A nanobody against a Caudoviricetes immunity repressor

The starting design was a 115-residue nanobody that sat against a mostly helical patch of an immunity repressor from Caudoviricetes, touching it with all three CDRs. Every structure and outcome here was computed, and none was measured.

Target sequence: MHETLISVMQRNNEVPQPWHKAMLKQGLTNPRTGEPSYNALAKEAGLHTTTVVRLITGRADPRLVERQTLERVAEALSVPLKKVTEWLGESWDATAPPYTPPTGSEVLTSRQRKVLDDLIRTFISDVKYGPGNEESNPRLT

Starting nanobody, numbered sequentially like the target: QLQLVESGGGLVQAGGSMRLSCAASRNIELLRMGWHRQAPGKQRELVAKIGVYSITYADSVKGRFTISRDNTKNTVYLQMNSLKVEDTAVYYCAALNIDTGDEYWGQGTQVTVSS

Predicted complex (target, then binder):
């Protein structure tokens, strides 16, 4: 009898690379096993474990992560902020599904779709240049 | 360029205390500062680090060593108590700018703990 993928993932909290190597180097490990531990990193960074898990497993949108959170992780891992940002983006790109419109959207008129498109473009701009990414947007700093 | 100069090392008997200082040539407030050590024939290891958000110690020194900083003097300290012979090493001050990735190291100061 094979376990489902979800059951295996729930029982296996092995930390993926490149986070695994960085955490091992800093001794952020389960004391019984010596393996990297999400809880150990969260404690070191002063963050909730769920925050750390979401960052590392690609469940956190890079636009929505506060700079202080990234700084806390970078400091705990003794790596440059640039690397944490790169690793976060790689985790996100690997797992985030593309947006798709809701079921039933096919009934919208061309005019209604244009309004939605404009709204979506505004949100995309906010993700790239809005709150939480202010340091990368020269017009807001 | 950031220059780091360690001082305060020397010979001390086991069970004794010693304080190391690391003077920086400019402001260190936003840097992750740290102390590393290297015993003869061993790899350099982290002893303690102090950043903007946290302070961390190696397990081998917890409860015995205390890292601190005085940003007005651009200086980091390592207070070492209850010293053991295995604490004998060259101690290096280090700085990391987490925004740029730049690392800076001092030349080291010898600490020798005799029995």
């Amino acid at each position: 009898m094979h376990e489902t993928l979800i059951s295996v993932m729930q029982r296996n909290n092995e930390v993926p690379q490149p986070w695994h190597k960085a955490m091992l180097k800093q001794g952020l490990t389960n004391p019984r096993t010596g393996e990297p531990s999400y809880n150990a990193l969260a404690k070191e960074a002063g963050l909730h474990t769920t925050t750390v898990v979401r960052l590392i497993t690609g469940r956190a949108d890079p636009r929505l992560v506060e700079r202080q959170t990234l700084e806390r992780v970078a400091e705990a891992l003794s790596v440059p902020l640039k690397k944490v940002t790169e690793w976060l983006g790689e985790s996100w790109d690997a797992t985030a599904p593309p947006y798709t419109p809701p079921t039933g959207s096919e009934v919208l008129t061309s005019r209604q779709r244009k309004v939605l498109d404009d709204l979506i473009r505004t949100f995309i701009s906010d993700v790239k240049y809005g709150p939480g990414n202010e340091e990368s947007n020269p017009r807001l700093t | 360029q950031l220059q780091l100069v360690e001082s305060g090392g020397g010979l001390v008997q086991a069970g004794g205390s010693m304080r190391l200082s690391c003077a920086a040539s400019r402001n260190i407030e936003l840097l992750r500062m740290g102390w590393h050590r290297q015993a003869p024939g061993k790899q350099r290891e982290l002893v303690a680090k102090i950043g903007v958000y946290s302070i961390t110690y190696a397990d081998s020194v917890k409860g015995r060593f205390t890292i601190s900083r005085d940003n007005t003097k651009n200086t980091v300290y390592l207070q070492m108590n209850s010293l053991k012979v295995e604490d004998t090493a060259v101690y290096y001050c280090a700085a990391l700018n987490i925004d740029t990735g730049d690392e800076y190291w001092g030349q080291g100061t010898q600490v020798t703990v005799s029995s």

CDR2 gathered around target Glu75, hydrogen bonding to it through the backbones of Val52, Tyr53 and Ser54 and the serine's hydroxyl. Binder Lys49 bonded to target Gln26, Ala76 and Ser78, and binder Thr56 to target Glu44. From CDR1, Arg32 reached target Glu75 and Ser78. In CDR3, Leu96 rested on target Ser78, Ile98 paired backbones with target Leu81, and Asp99 lay near target Arg67 and Glu71. This design was the first reference, the running best on which each round's swaps were made and judged.

A quick pass on Y53W/S54N predicted much weaker binding. Binder Tyr53 had lain against target Gln68, Glu71, Arg72 and Glu75 and hydrogen bonded to Glu71, while Ser54 helped hold Glu75. The variant could not be placed reliably, and this round alone could not divide the blame.

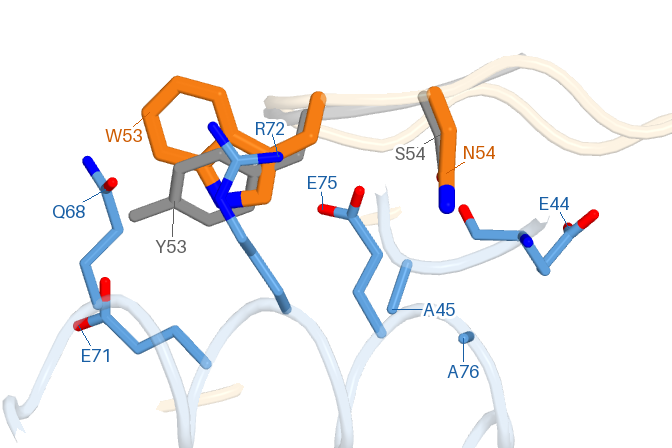
Y53W/S54N laid onto the reference pose near target Glu71, Arg72 and Glu75, with old side chains gray, new ones orange and target residues blue. In every panel, a dashed line is a polar contact in that particular model; a bond that most other predictions lack is treated as absent in the text.

Within CDR3, G101Y sharply decreased the predicted affinity. The glycine had only grazed target Pro80. There may have been no room for a ring, though the variant gave no dependable pose to confirm that.

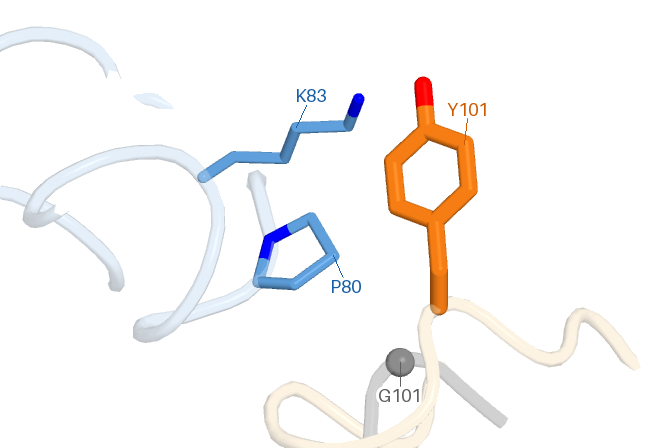
G101Y with target Pro80 and Lys83.

For Y53A, the computed verdict was strongly destabilizing for binding. No convincing complex emerged, but alanine lacks both the ring that covered the target helix and the hydroxyl that reached Glu71, so their loss was the likely cause.

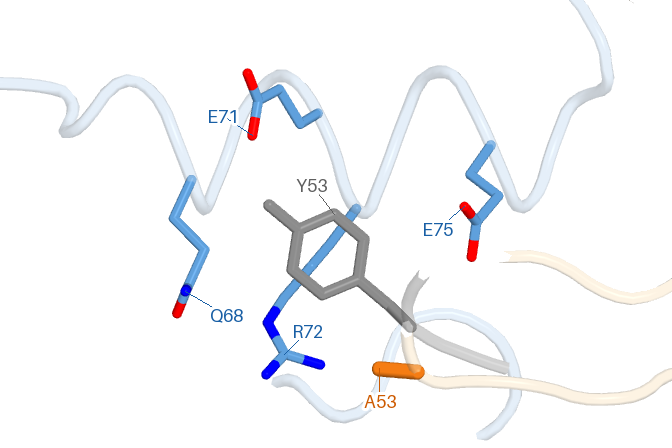
Y53A laid onto the reference pose beside target Gln68, Glu71, Arg72 and Glu75.

With G51N, the nanobody was expected to grip far worse. Binder Gly51 had scarcely met target Glu75, and the asparagine's placement was uncertain. A side chain here might disturb the neighboring backbone that holds that glutamate.

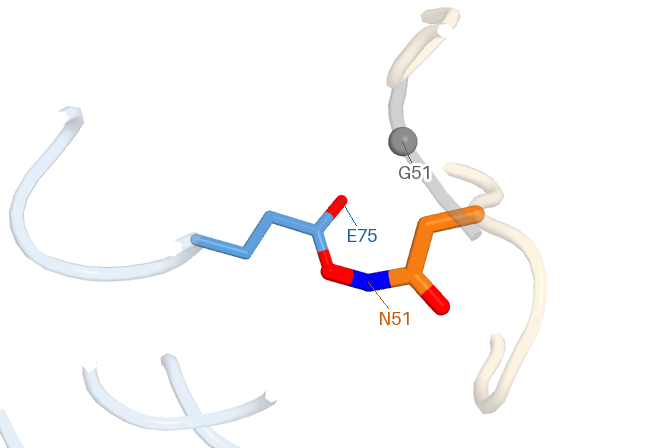
G51N beside target Glu75.

On its own, S54N seemed to hurt modelled binding, though less than it had alongside tryptophan. The serine had bonded to target Glu75 through both backbone and hydroxyl. The longer amide perhaps fitted that geometry poorly, but its pose was unresolved.

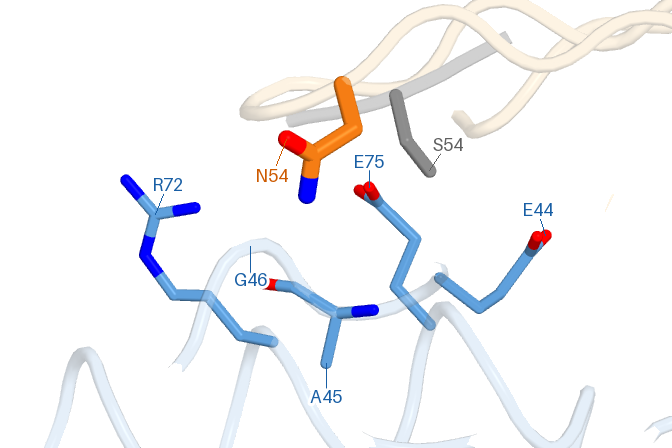
S54N with target Glu44, Arg72 and Glu75.

The G51D/G101Y change greatly lowered the computed affinity. Both binder glycines, formerly in light contact with target Glu75 and Pro80, were replaced, and no trustworthy pose remained. The tyrosine had been very costly alone, so the aspartate's share was unknown.

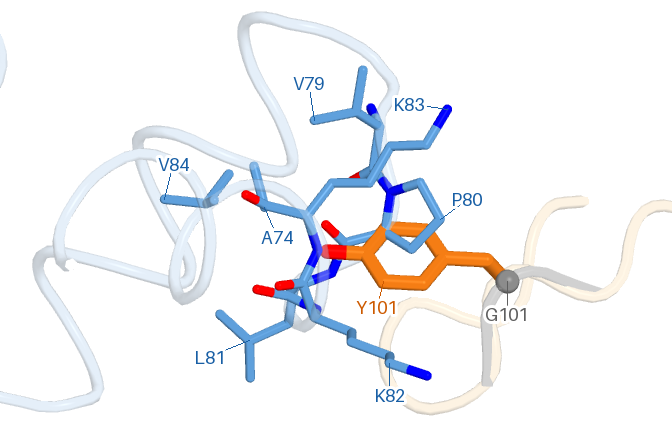
G101Y from the double swap, laid onto the reference pose near target Pro80, Leu81 and Lys83.

R32H/K49L came out as highly destabilizing for the predicted complex. Both original side chains had hydrogen bonded to target Ser78, the lysine also to Gln26 and the Ala76 backbone. Leucine's side chain cannot make such bonds and histidine has less reach than arginine, but their new positions were uncertain and their effects inseparable.

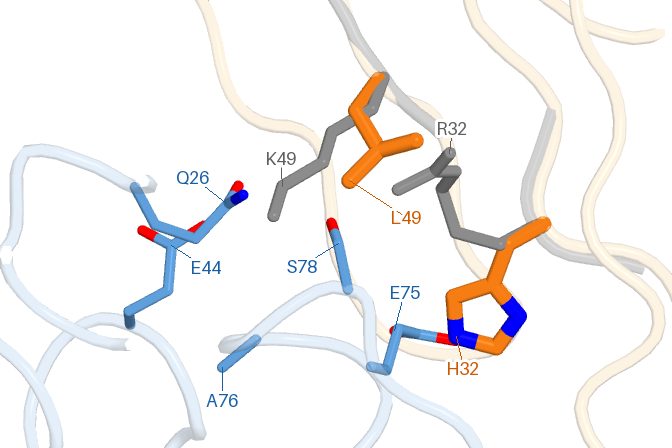
R32H/K49L laid onto the reference pose near target Gln26, Glu75, Ala76 and Ser78.

With V52R/T56S, the binder was predicted to grip better, and this became the reference. Arg52 kept the backbone bond to target Glu75 and added a salt bridge to Glu71. Ser56 still bonded to target Glu44, without the threonine's packing. Binder Leu96 and Ile98 also picked up target Val79 and Ala74, respectively. A positive charge beside an acidic helix was a plausible source of the gain, although neither swap was tried alone.

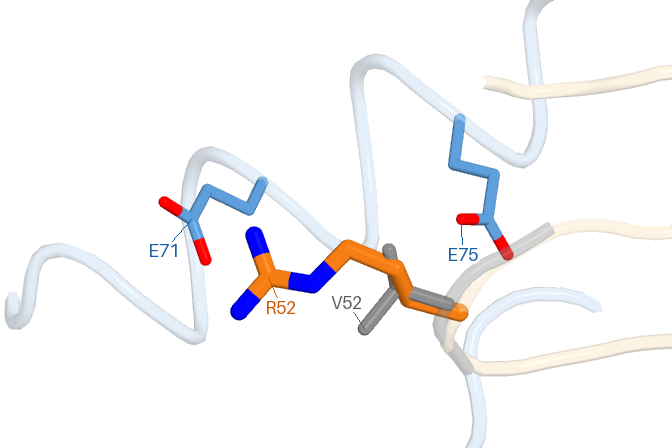
V52R with target Glu71 and Glu75.

A pass on Y53L suggested a severe loss of predicted binding, with no reliable pose. Leucine is hydrophobic but has neither a flat ring nor a hydroxyl for target Glu71, so greasy bulk was apparently not enough.

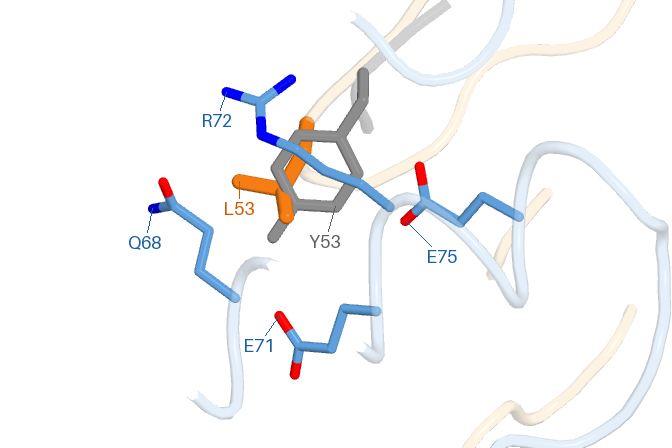
Y53L beside target Gln68, Glu71, Arg72 and Glu75.

Within CDR2, R52Y/Y53H cut the expected affinity steeply. It removed the charge paired with target Glu71 and shrank the ring lying on the helix. Either could have mattered, and the model was too uncertain to show replacement contacts.

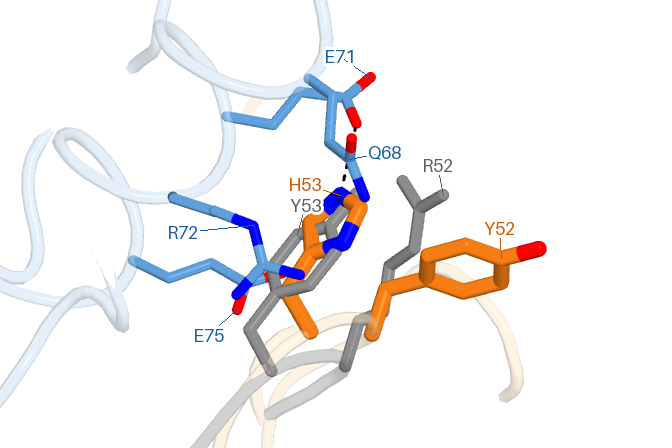
R52Y/Y53H with target Gln68, Glu71, Arg72 and Glu75.

The computed verdict on R32Q was stabilizing for binding, and the swap was carried forward. Where the arginine had leaned on target Glu75, glutamine hydrogen bonded to its backbone, still keeping a bond to Ser78. Binder Leu96 lost touch with target Val79. A well-placed amide seemed more useful here than a positive charge.

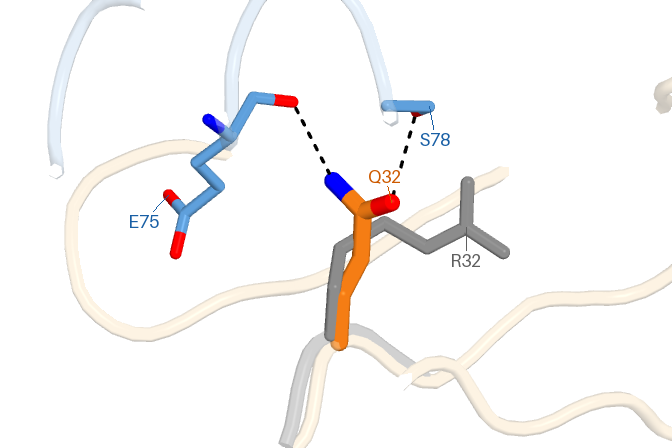
R32Q with target Glu75 and Ser78.

With Y53T/S54N, the modelled grip was far worse. Thr53 bonded to target Glu75 but gave up the tyrosine's broad packing, and Asn54 left Glu75 for the backbone of target Glu44. Binder Arg52 also lost its salt bridge. A new bond from binder Lys49 to the Glu75 backbone evidently did not compensate.

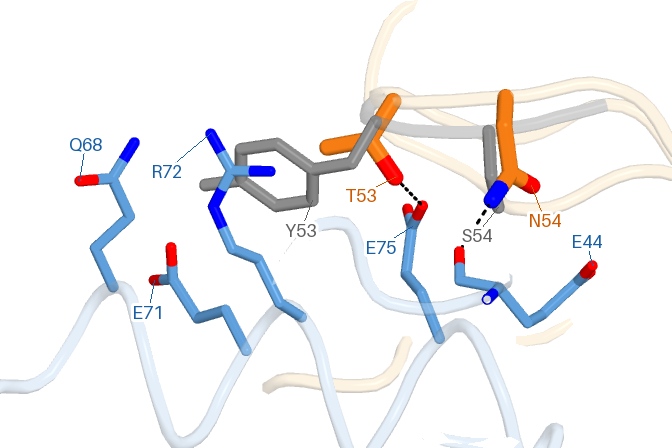
Y53T/S54N among target Glu44, Glu71, Arg72 and Glu75.

Y53D/L96F appeared to hurt predicted binding. Phe96 spread across target Ser78, Val79 and Pro80, where leucine had met only Ser78, and binder Lys49 gained a bond to the target Glu75 backbone. However, Asp53 found no lasting partner and binder Ser54 let go of Glu75. The acidic helix probably repelled the new carboxylate.

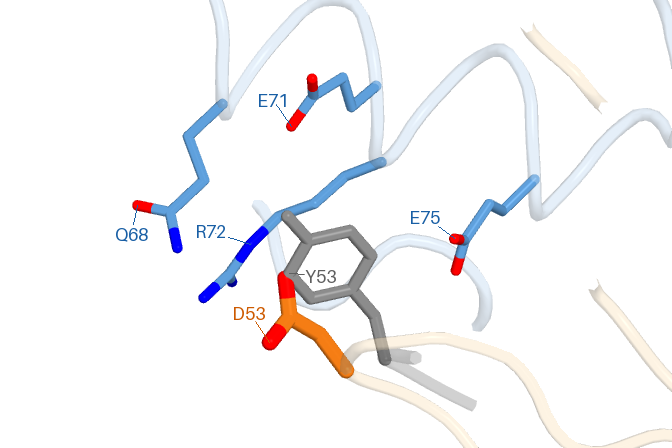
Y53D beside target Gln68, Glu71, Arg72 and Glu75.

In the binder's CDR3, G101M greatly decreased the computed affinity. Methionine settled on target Pro80, which glycine had merely brushed, and binder Ile98 gained packing. But binder Gln32 lost its bond to the target Glu75 backbone, and Lys49 its bonds to target Ala76 and Ser78. The added bulk seemed to shift the nanobody off these polar anchors.

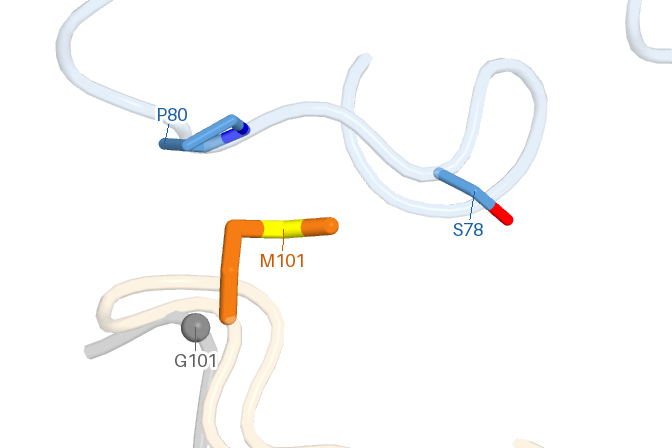
G101M near target Ser78 and Pro80, with the old binder laid onto the new pose.

D99Y was judged stabilizing for the predicted complex and joined the reference. The aspartate had formed a salt bridge with target Arg67 while sitting close to the like charge of Glu71. Tyrosine gave up that bridge, hydrogen bonded to Glu71, and lay against both Glu71 and target Leu81. Binder Leu96 also regained target Val79. Relieved repulsion and added packing probably outweighed the lost ion pair.

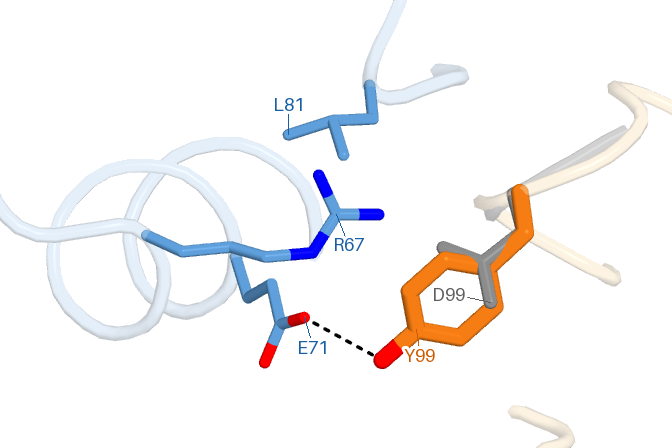
D99Y with target Arg67, Glu71 and Leu81.

With G51D/R52Y, the nanobody was predicted to hold the target much less well, and it had no clear pose. The pair put an acid where glycine had skimmed target Glu75 and removed the arginine that bridged to Glu71. Both seemed ill suited to an acidic surface, though neither was isolated.

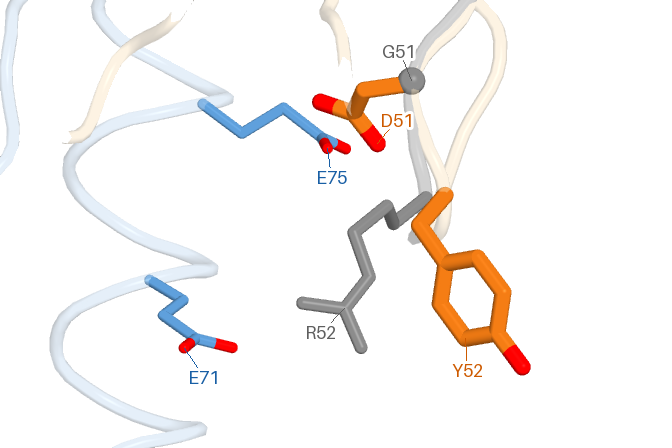
G51D/R52Y laid onto the reference pose near target Glu71 and Glu75.

A pass on S56A/L96F indicated better predicted binding, and both swaps were kept. Ala56 lost the hydrogen bond to target Glu44, against which binder Ser54 now rested. Phe96 extended the leucine's coverage of target Ser78 and Val79 to Pro80. Aromatic rings often stack well on proline, and the earlier loss with Phe96 could reflect the accompanying Y53D, but neither swap here could be credited alone.

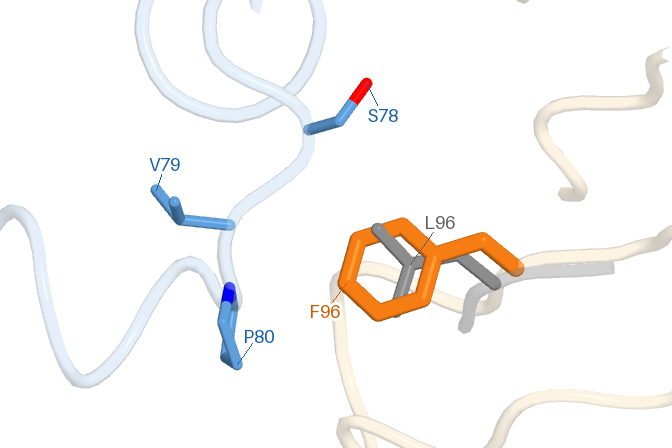
L96F with target Ser78, Val79 and Pro80.

The best design overall carried R32Q/V52R/T56A/L96F/D99Y. It ranked far above the start in predicted binding, with a confidently modelled interface.

Final sequence: QLQLVESGGGLVQAGGSMRLSCAASRNIELLQMGWHRQAPGKQRELVAKIGRYSIAYADSVKGRFTISRDNTKNTVYLQMNSLKVEDTAVYYCAAFNIYTGDEYWGQGTQVTVSS

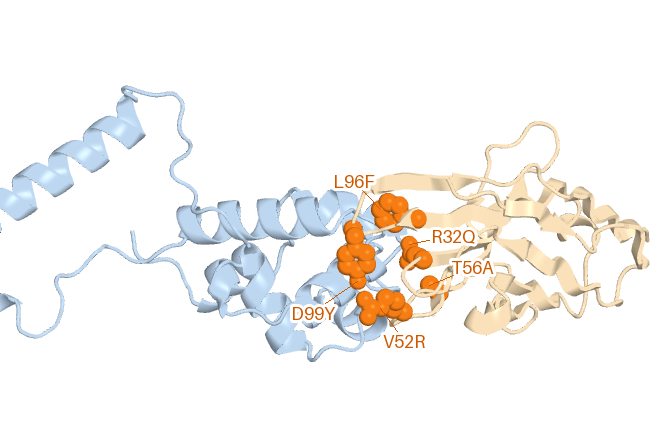
The final complex, with the target pale blue, the binder pale orange and side chains that differ from the start as orange spheres.

Taken together, the predictions favored a binder built around target Glu71 and Glu75. On the binder, that meant tyrosine at 53 to cover the helix, serine at 54 to bond to Glu75, arginine at 52 to pair with Glu71, and tyrosine rather than an acid at 99. Around the adjoining target loop, they favored hydrogen bonds from binder Gln32 and Lys49, the backbone pairing of Ile98, and an aromatic ring at 96, accompanied by a small residue at 56. They argued against replacing binder Tyr53 or Ser54, adding acids near the target's glutamates, and putting side chains on binder Gly51 or Gly101.